# Substitutions in a minibinder against RNA polymerase subunit sigma-24

The target was RNA polymerase subunit sigma-24.

Target sequence: MKDFKRFTDEELVQLYRNGSDQAFTELYVRYERKLKRLIFYYIPNTDEADDVFHDTVMRVFRHIDTFNVKRSFSSWIYQIAVNCSKNYIGRHRRESRLLDEERYRLSGEYHQSLSPEDICISNNDLEEFNRAIEQLKERFRIVFVLRHDHKLKYAEIAGVLKCSERTVKWRMEKALEKIAQYLSEKGII

Starting binder sequence: MSEEEEFEVFDLEMLLLVIEYLIRQIRRSSGGEPDEETRKKIEKLEKKAEEVKEQLRRIEAENR

Structure prediction before any mutation:
């Protein structure tokens, strides 16, 4: 059973349901970093993000037997992560105002790991790009991240965020517009 | 690929998306035949997009 990497996510779910614990381990390896990155975008505090990540994984494990394998597993797991993150923020709203200030600072540091020797694009350019993303309102930022980082189709994003596909497309346009405006004002593009 | 390289790739891919979006918007607003100033702006953005693509290819080659 060393060939689990060649199966689709949905095939791995079926293998897990049929008794293969290694199939779940492969799903975990595929999504661990992606889920942590998504959750950190909502909750830029390592200890809190780790707690929400653990809750996300536990919910996936508890509910994977009810997942409809004719649908996208990635959409489903990201929906759980988004819901867990929003529930966490909602429970800590007063403290979240203080965490928003800290979250802003930590998000900037999290994205600043580029090497100068690689560059046609400077480290300052990518720092400003990350600042542009951080300045987006949550509803625009999450659409951009889900589309680009997680390759979700607009219909899948609509399902994750529980809004219309038309709303997703509009929010994507707004995200791109605001990022492009910021970068143009900084002289980067 | 290391975690730092994954974030660099992520950032470069998102920057490329923004550049391509801006090129499309400028072309749409030009109605099909841009003046010389607009054409130079598009060419500068296309050069920037190609620089981003080249950096992505370099990272991928280094992680063979």
């Amino acid at each position: 059973m060393k060939d689990f990497k060649r199966f689709t996510d949905e095939e791995l779910v079926q293998l897990y349901r049929n008794g293969s614990d290694q199939a779940f381990t492969e799903l975990y390896v595929r999504y661990e970093r992606k889920l942590k990155r998504l959750i950190f975008y909502y909750i830029p505090n390592t200890d809190e993000a780790d707690d929400v990540f653990h809750d996300t994984v536990m919910r996936v494990f508890r509910h994977i037997d009810t997942f409809n394998v004719k649908r996208s597993f990635s959409s489903w797991i990201y929906q759980i992560a988004v819901n867990c993150s929003k529930n966490y923020i909602g429970r800590h709203r007063r403290e979240s105002r203080l965490l928003d200030e800290e979250r802003y600072r930590l998000s900037g540091e999290y994205h600043q790991s580029l090497s100068p020797e690689d560059i046609c694009i400077s480290n300052n350019d990518l720092e400003e790009f990350n600042r542009a993303i951080e300045q987006l309102k949550e509803r625009f930022r999450i659409v951009f991240v889900l589309r680009h980082d997680h390759k979700l189709k607009y219909a899948e994003i609509a399902g994750v965020l529980k809004c219309s596909e038309r709303t997703v497309k509009w929010r994507m346009e707004k995200a791109l517009e605001k990022i492009a405006q910021y970068l143009s004002e900084k002289g980067i593009i | 690929m290391s975690e730092e390289e994954e974030f660099e790739v992520f950032d470069l891919e998102m920057l490329l998306l923004v550049i391509e979006y801006l090129i499309r918007q400028i072309r749409r607003s030009s109605g099909g035949e841009p003046d010389e100033e607009t054409r130079k702006k598009i060419e500068k953005l296309e050069k920037k997009a190609e620089e981003v693509k080249e950096q992505l290819r370099r990272i991928e080659a280094e992680n063979r």

All structures and binding effects described here were computed, not measured.

## E6P and V18Y

Upon E6P and V18Y, the complex was predicted to form less readily than with the starting binder, the first template. Binder Glu6 had formed a salt bridge with target Arg33, while binder Val18 sat against target Phe144, Ile179 and Ala180. The candidate could not be placed reliably. Proline may have distorted helix 1, or tyrosine may have overfilled the valine's site.

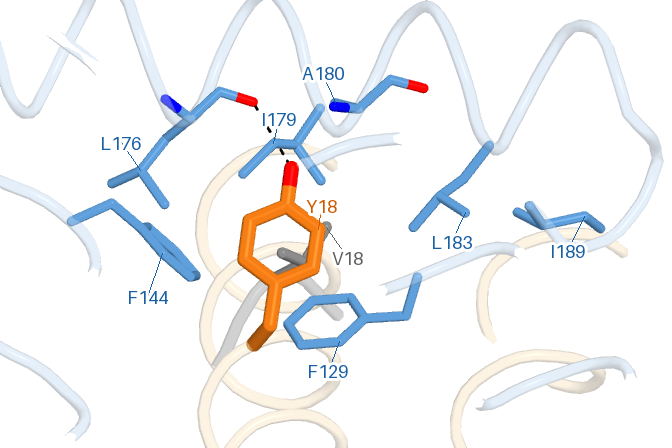
V18Y near target Phe144, Ile179 and Ala180, with the old side chain gray, the new one orange and target residues blue. Only one of the repeated predictions is pictured each time, with dashes for its possible hydrogen bonds; the text counts only contacts that most of the models share.

## E6K and D11T

E6K and D11T likely left modelled complex formation unaffected, and the template stayed. Binder Lys6 still touched target Arg33, without the salt bridge. Binder position 11 exchanged a hydrogen bond to target Asn130 for packing against Leu126 and Phe129, which may have offset the polar losses.

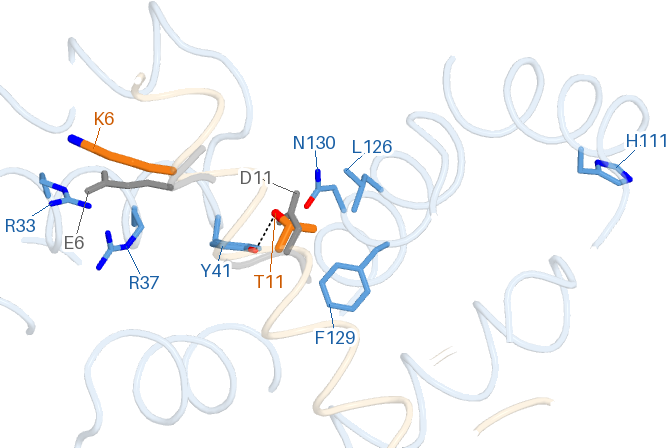
D11T and E6K with target Arg33, Leu126, Phe129 and Asn130.

## E3P and Y21W

Our model suggested that E3P and Y21W greatly enhanced recognition of the target. Binder Trp21 kept the tyrosine's contacts with target Leu176 and Glu177, reached Ala180 and hydrogen-bonded to Glu173. Binder Glu3 had only grazed target Arg33, and proline made no lasting contact. The larger ring and its NH donor therefore seemed the likelier cause, although neither substitution was tested alone. This candidate became the template.

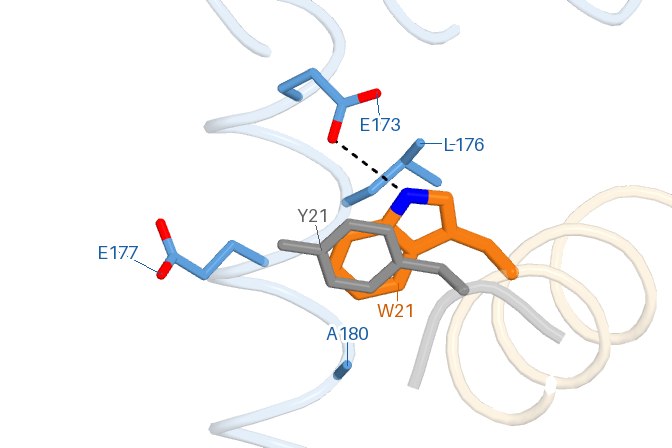
Y21W with target Glu173, Leu176, Glu177 and Ala180.

## F7Y, E13L and L45A

With F7Y, E13L and L45A, predicted binding came out weaker than for the template. Two previously little-engaged binder positions gained contacts, Tyr7 with target Arg37 and Tyr110, and Leu13 with target His148. On helix 2, however, shortening binder Leu45 removed its packing against target Ile189. That hydrophobic loss may have outweighed the gains, and nothing was kept.

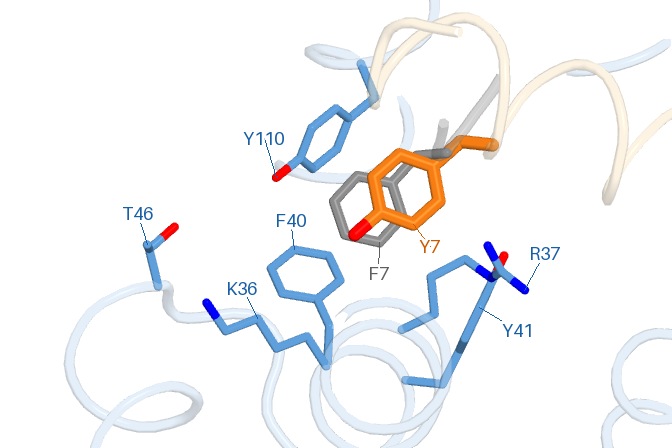
F7Y with target Arg37, Phe40, Tyr41 and Tyr110.

## L15A and R58L

Versus the template, the candidate with L15A and R58L was predicted to bind far worse, and was dropped. Binder Leu15 had rested against target Phe129, whereas binder Arg58 only brushed target Ile119. No dependable binding geometry emerged, but removing nonpolar bulk from the middle of helix 1 was a plausible cause.

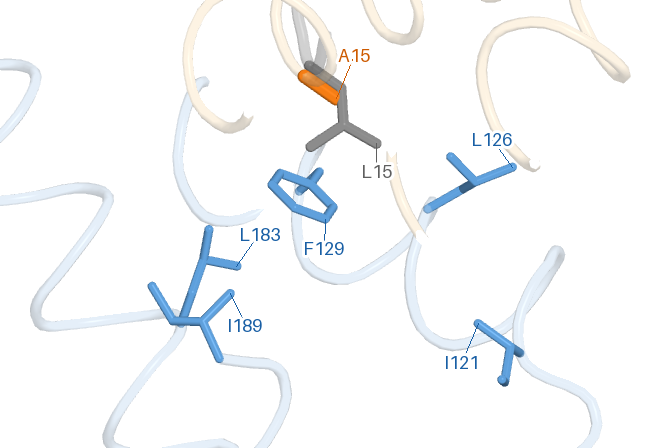
L15A with target Leu126, Phe129 and Leu183.

## F7W, D11R and L15W

F7W, D11R and L15W left the binder's computed hold on the target much looser than the template's. In the template, which was retained, Phe7 had no stable partner, Asp11 hydrogen-bonded to target Asn130 and Leu15 met target Phe129. Three larger side chains on one helical face may have crowded the interface, though the candidate's placement was too uncertain to tell.

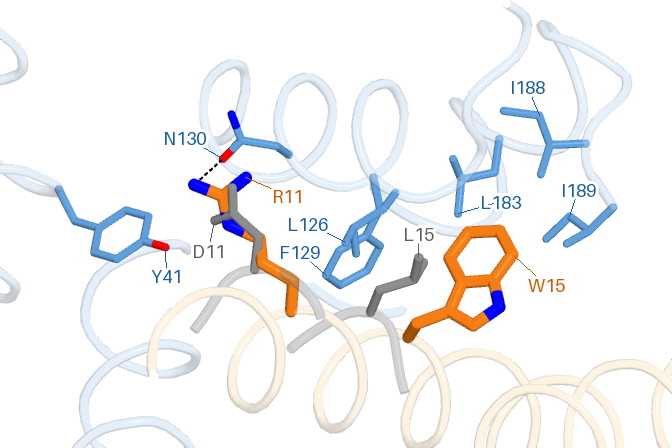
L15W and D11R with target Phe129, Asn130 and Leu183.

## E13Y and K48E

Upon E13Y and K48E, the modelled complex formed much less readily, so both were discarded. Binder Glu13 had scarcely reached target His148, but binder Lys48 had lain against target Ile121 and Ile188 and formed a salt bridge with Asp125. Reversing that charge probably replaced attraction with repulsion, although there was no reliable structure to check.

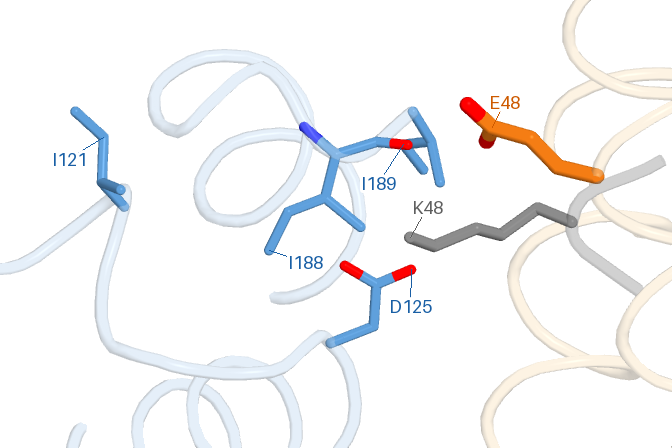
K48E with target Ile121, Asp125 and Ile188.

## E4A, E8L and E51D

E4A, E8L and E51D likely favored complex formation, according to the prediction, and entered the template. All three glutamates had made little or no contact. Binder Ala4 now met target Leu106, and binder Leu8 settled against target Tyr110, His111 and Leu126, while binder Asp51 stayed marginal.

Nearby, binder Pro3 gained target Phe40 and binder Glu5 hydrogen-bonded to target Tyr110, though some contacts elsewhere lapsed. Replacing charges with nonpolar groups may have let the start of helix 1 lie against this largely hydrophobic patch.

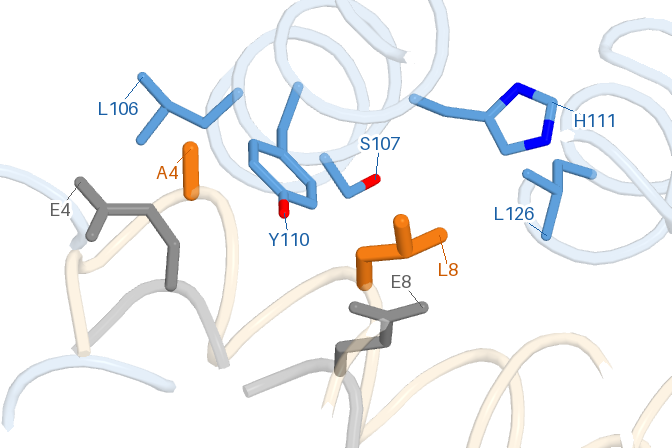
E8L and E4A with target Leu106, Tyr110, His111 and Leu126.

## F7D, L15F and Q55H

Our model suggested that F7D, L15F and Q55H hindered recognition of the target, and the template stayed. Binder Phe7 had by now nestled among target Phe40, Tyr41, Pro44, Arg103, Leu106 and Ser107. Aspartate abandoned that pocket for salt bridges with target Arg33 and Arg37. Binder His55 lost the glutamine's hydrogen bonds to the target backbone, while binder Phe15 packed more widely than leucine had. Vacating the pocket may have been the main cost.

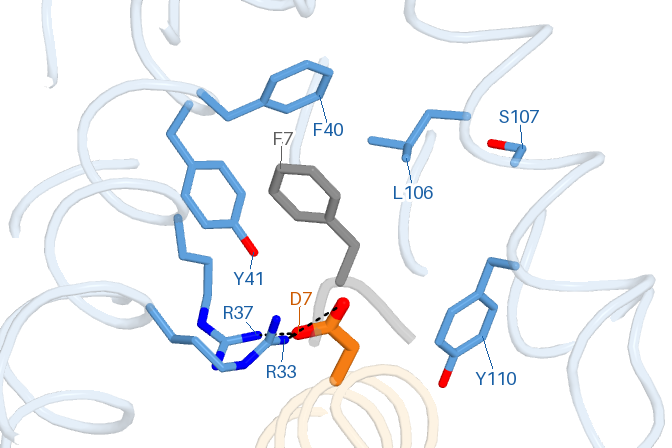
F7D with target Arg33, Arg37, Phe40 and Tyr41.

## D51R and Q55H

With D51R and Q55H, computed binding came out about equal to the template's, and neither was adopted. Binder Arg51 reached target Ile119, where aspartate had only skimmed Cys120 and Ile121. Binder Gln55 had hydrogen-bonded to the backbone of target Asp118, Cys120 and Ile121, and histidine kept only the Ile121 bond. Its tolerance here pointed toward F7D as the previous candidate's liability, unless the arginine was compensating.

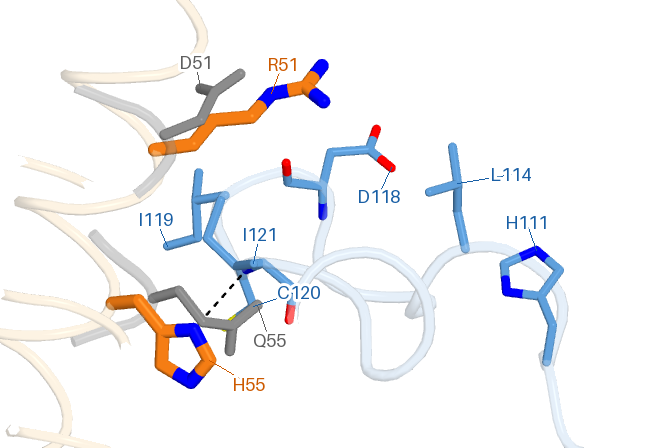
Q55H and D51R with target Asp118, Ile119, Cys120 and Ile121.

## L15F, L17K and L22K

Versus the template, the candidate with L15F, L17K and L22K was predicted to bind better, and replaced it. Binder Phe15 kept target Phe129 and added Asp125 and Leu183. Binder Lys17 kept target Phe144 and added His148, while binder Lys22 still lay against target Ile189. The ring may have filled its site more completely, with the lysines' hydrocarbon stems standing in for leucine, but their contributions could not be separated.

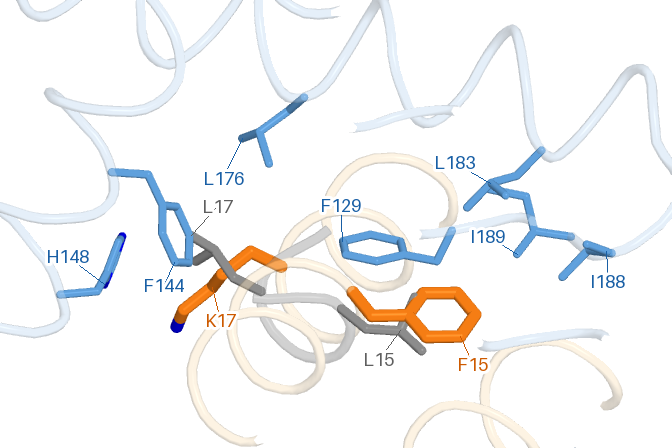
L15F and L17K with target Phe129, Phe144, His148 and Leu183.

## Q55V and R58H

Q55V and R58H left the binder's predicted hold looser than the template's, and were not kept. Binder Val55 touched target Ile119, but its side chain could not make the glutamine's hydrogen bonds. Binder Arg58 had by now bonded to the backbone of target Glu117 and leaned on Asp118 and Cys120, whereas histidine found no stable partner. This stretch of target backbone seemed to suit long hydrogen-bond donors.

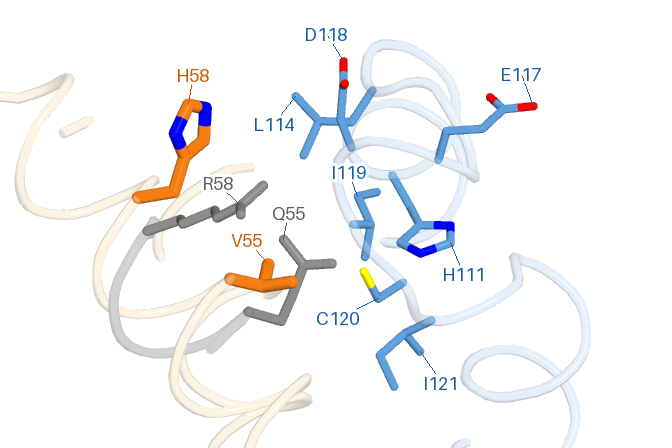
Q55V and R58H with target Glu117, Asp118, Ile119 and Cys120.

## M1Y, K17M and W21E

Upon M1Y, K17M and W21E, the complex was expected to form far less readily, leaving the template unchanged. Binder position 1 remained peripheral, and binder Met17 added target Met172 to the lysine's contacts. Binder Glu21 retained only target Leu176, losing the tryptophan's contacts with Glu173, Glu177 and Ala180. Lost ring packing and a negative charge near two target glutamates offered the likeliest explanation.

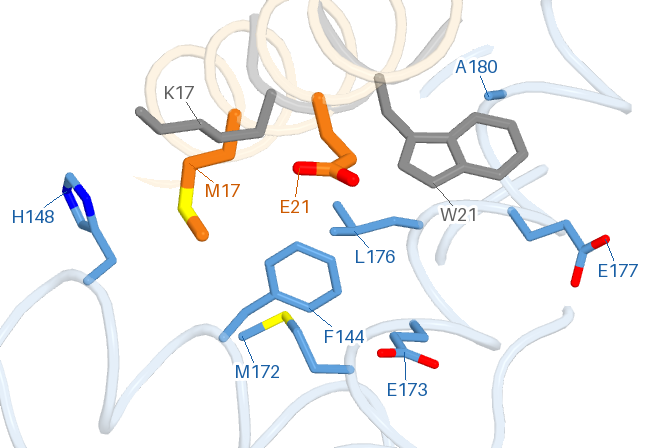
K17M and W21E with target Met172, Glu173, Leu176 and Glu177.

## I19F and K44Y

I19F and K44Y likely disfavored complex formation, by a large computed margin, and were set aside. Both binder positions had been on the fringe. Phe19 now met target Ile189, and Tyr44 hydrogen-bonded to the backbone of target Ile188, so local contacts did not explain the result. Farther away, binder Pro3 lost target Phe40 and binder Phe7 lost target Tyr41 and Pro44, perhaps because the new rings shifted the binder.

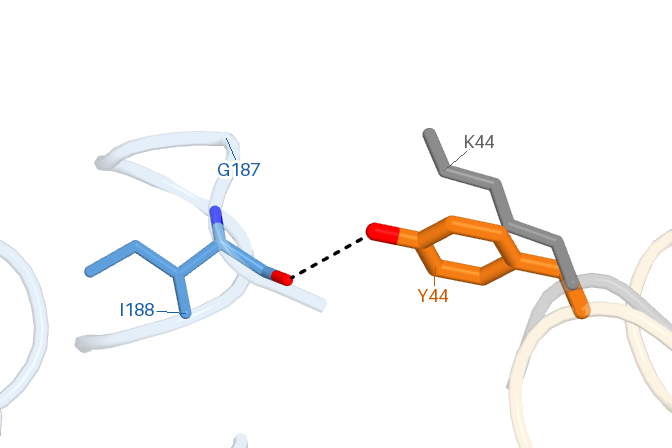
K44Y with target Gly187 and Ile188.

## E6Q and V52D

Our model suggested that E6Q and V52D hindered recognition of the target, so neither was carried forward. Binder Glu6 had formed a salt bridge with target Arg37 in this template, and neutral glutamine merely touched Arg33. Binder Asp52 contacted target Ile121 as valine had, but set a charge against a nonpolar side chain. Either change could have been costly.

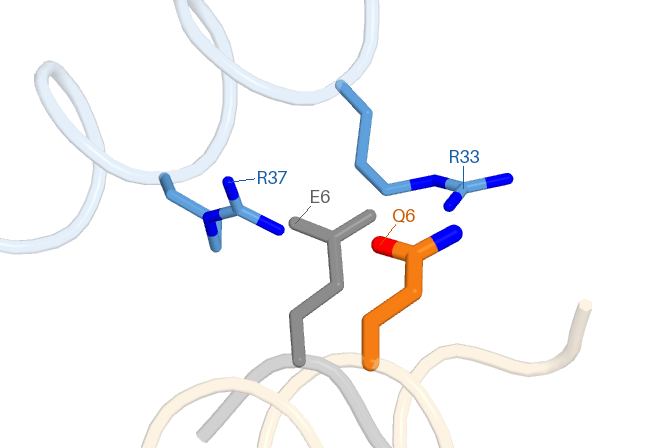
E6Q with target Arg33 and Arg37.

## A4T, K44Q and D51S

With A4T, K44Q and D51S, modelled binding came out weaker than for the template, which stood. Binder Thr4 added target Tyr110 to its Leu106 contact, binder Ser51 met target Cys120, and binder Gln44 lost a faint touch on target Gly187. Binder Pro3, Glu5 and Phe7 each lost an interaction, suggesting that the branched threonine may have unsettled the start of helix 1.

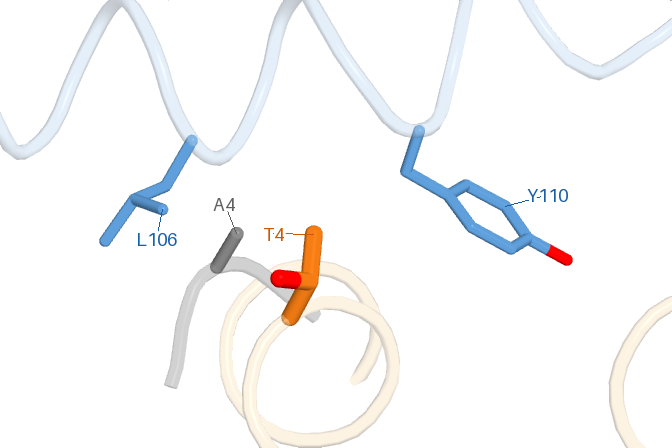
A4T with target Leu106 and Tyr110.

## Final design: E3P, E4A, E8L, L15F, L17K, Y21W, L22K and E51D

The best design was the template established by L15F, L17K and L22K. It was predicted to bind far better than the starting binder, with moderate confidence in its interface.

Final binder sequence: MSPAEEFLVFDLEMFLKVIEWKIRQIRRSSGGEPDEETRKKIEKLEKKAEDVKEQLRRIEAENR

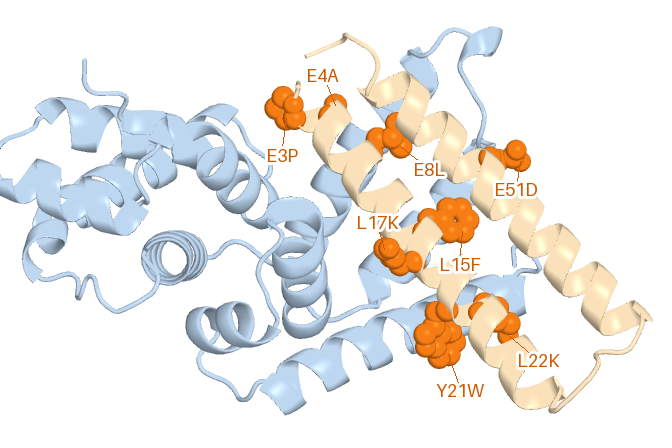
The whole final complex, with the target pale blue, the binder pale orange and side chains that differ from the start as orange spheres.

## What the predictions favored

The predictions favored a long, mostly nonpolar face on binder helix 1. Near its start, a small Ala4 met target Leu106, an aromatic Phe7 occupied the pocket at target Phe40 and Tyr41, and Leu8 covered target Tyr110. In the middle, binder Met14, Phe15 and a compact Val18 covered the surface formed by target Phe129, Phe144, Ile179 and Leu183. Binder Trp21 supplied a broad ring and a hydrogen bond to target Glu173, while lysine was accommodated at binder positions 17 and 22.

The favored polar contacts paired an acidic binder residue 6 with target Arg37, a basic residue 48 with target Asp125, and the long donors Gln55 and Arg58 with the target backbone from Glu117 to Ile121. Binder positions 45 and 52 appeared best left hydrophobic.

Because substitutions came in groups, the liabilities were inferred. The predictions disfavored candidates with acidic residues at binder positions 7, 21, 48 or 52, alanine at 15 or 45, tryptophan at 15, or aromatic rings at 18, 19 or 44. New local contacts often failed to improve predicted binding when established ones were lost.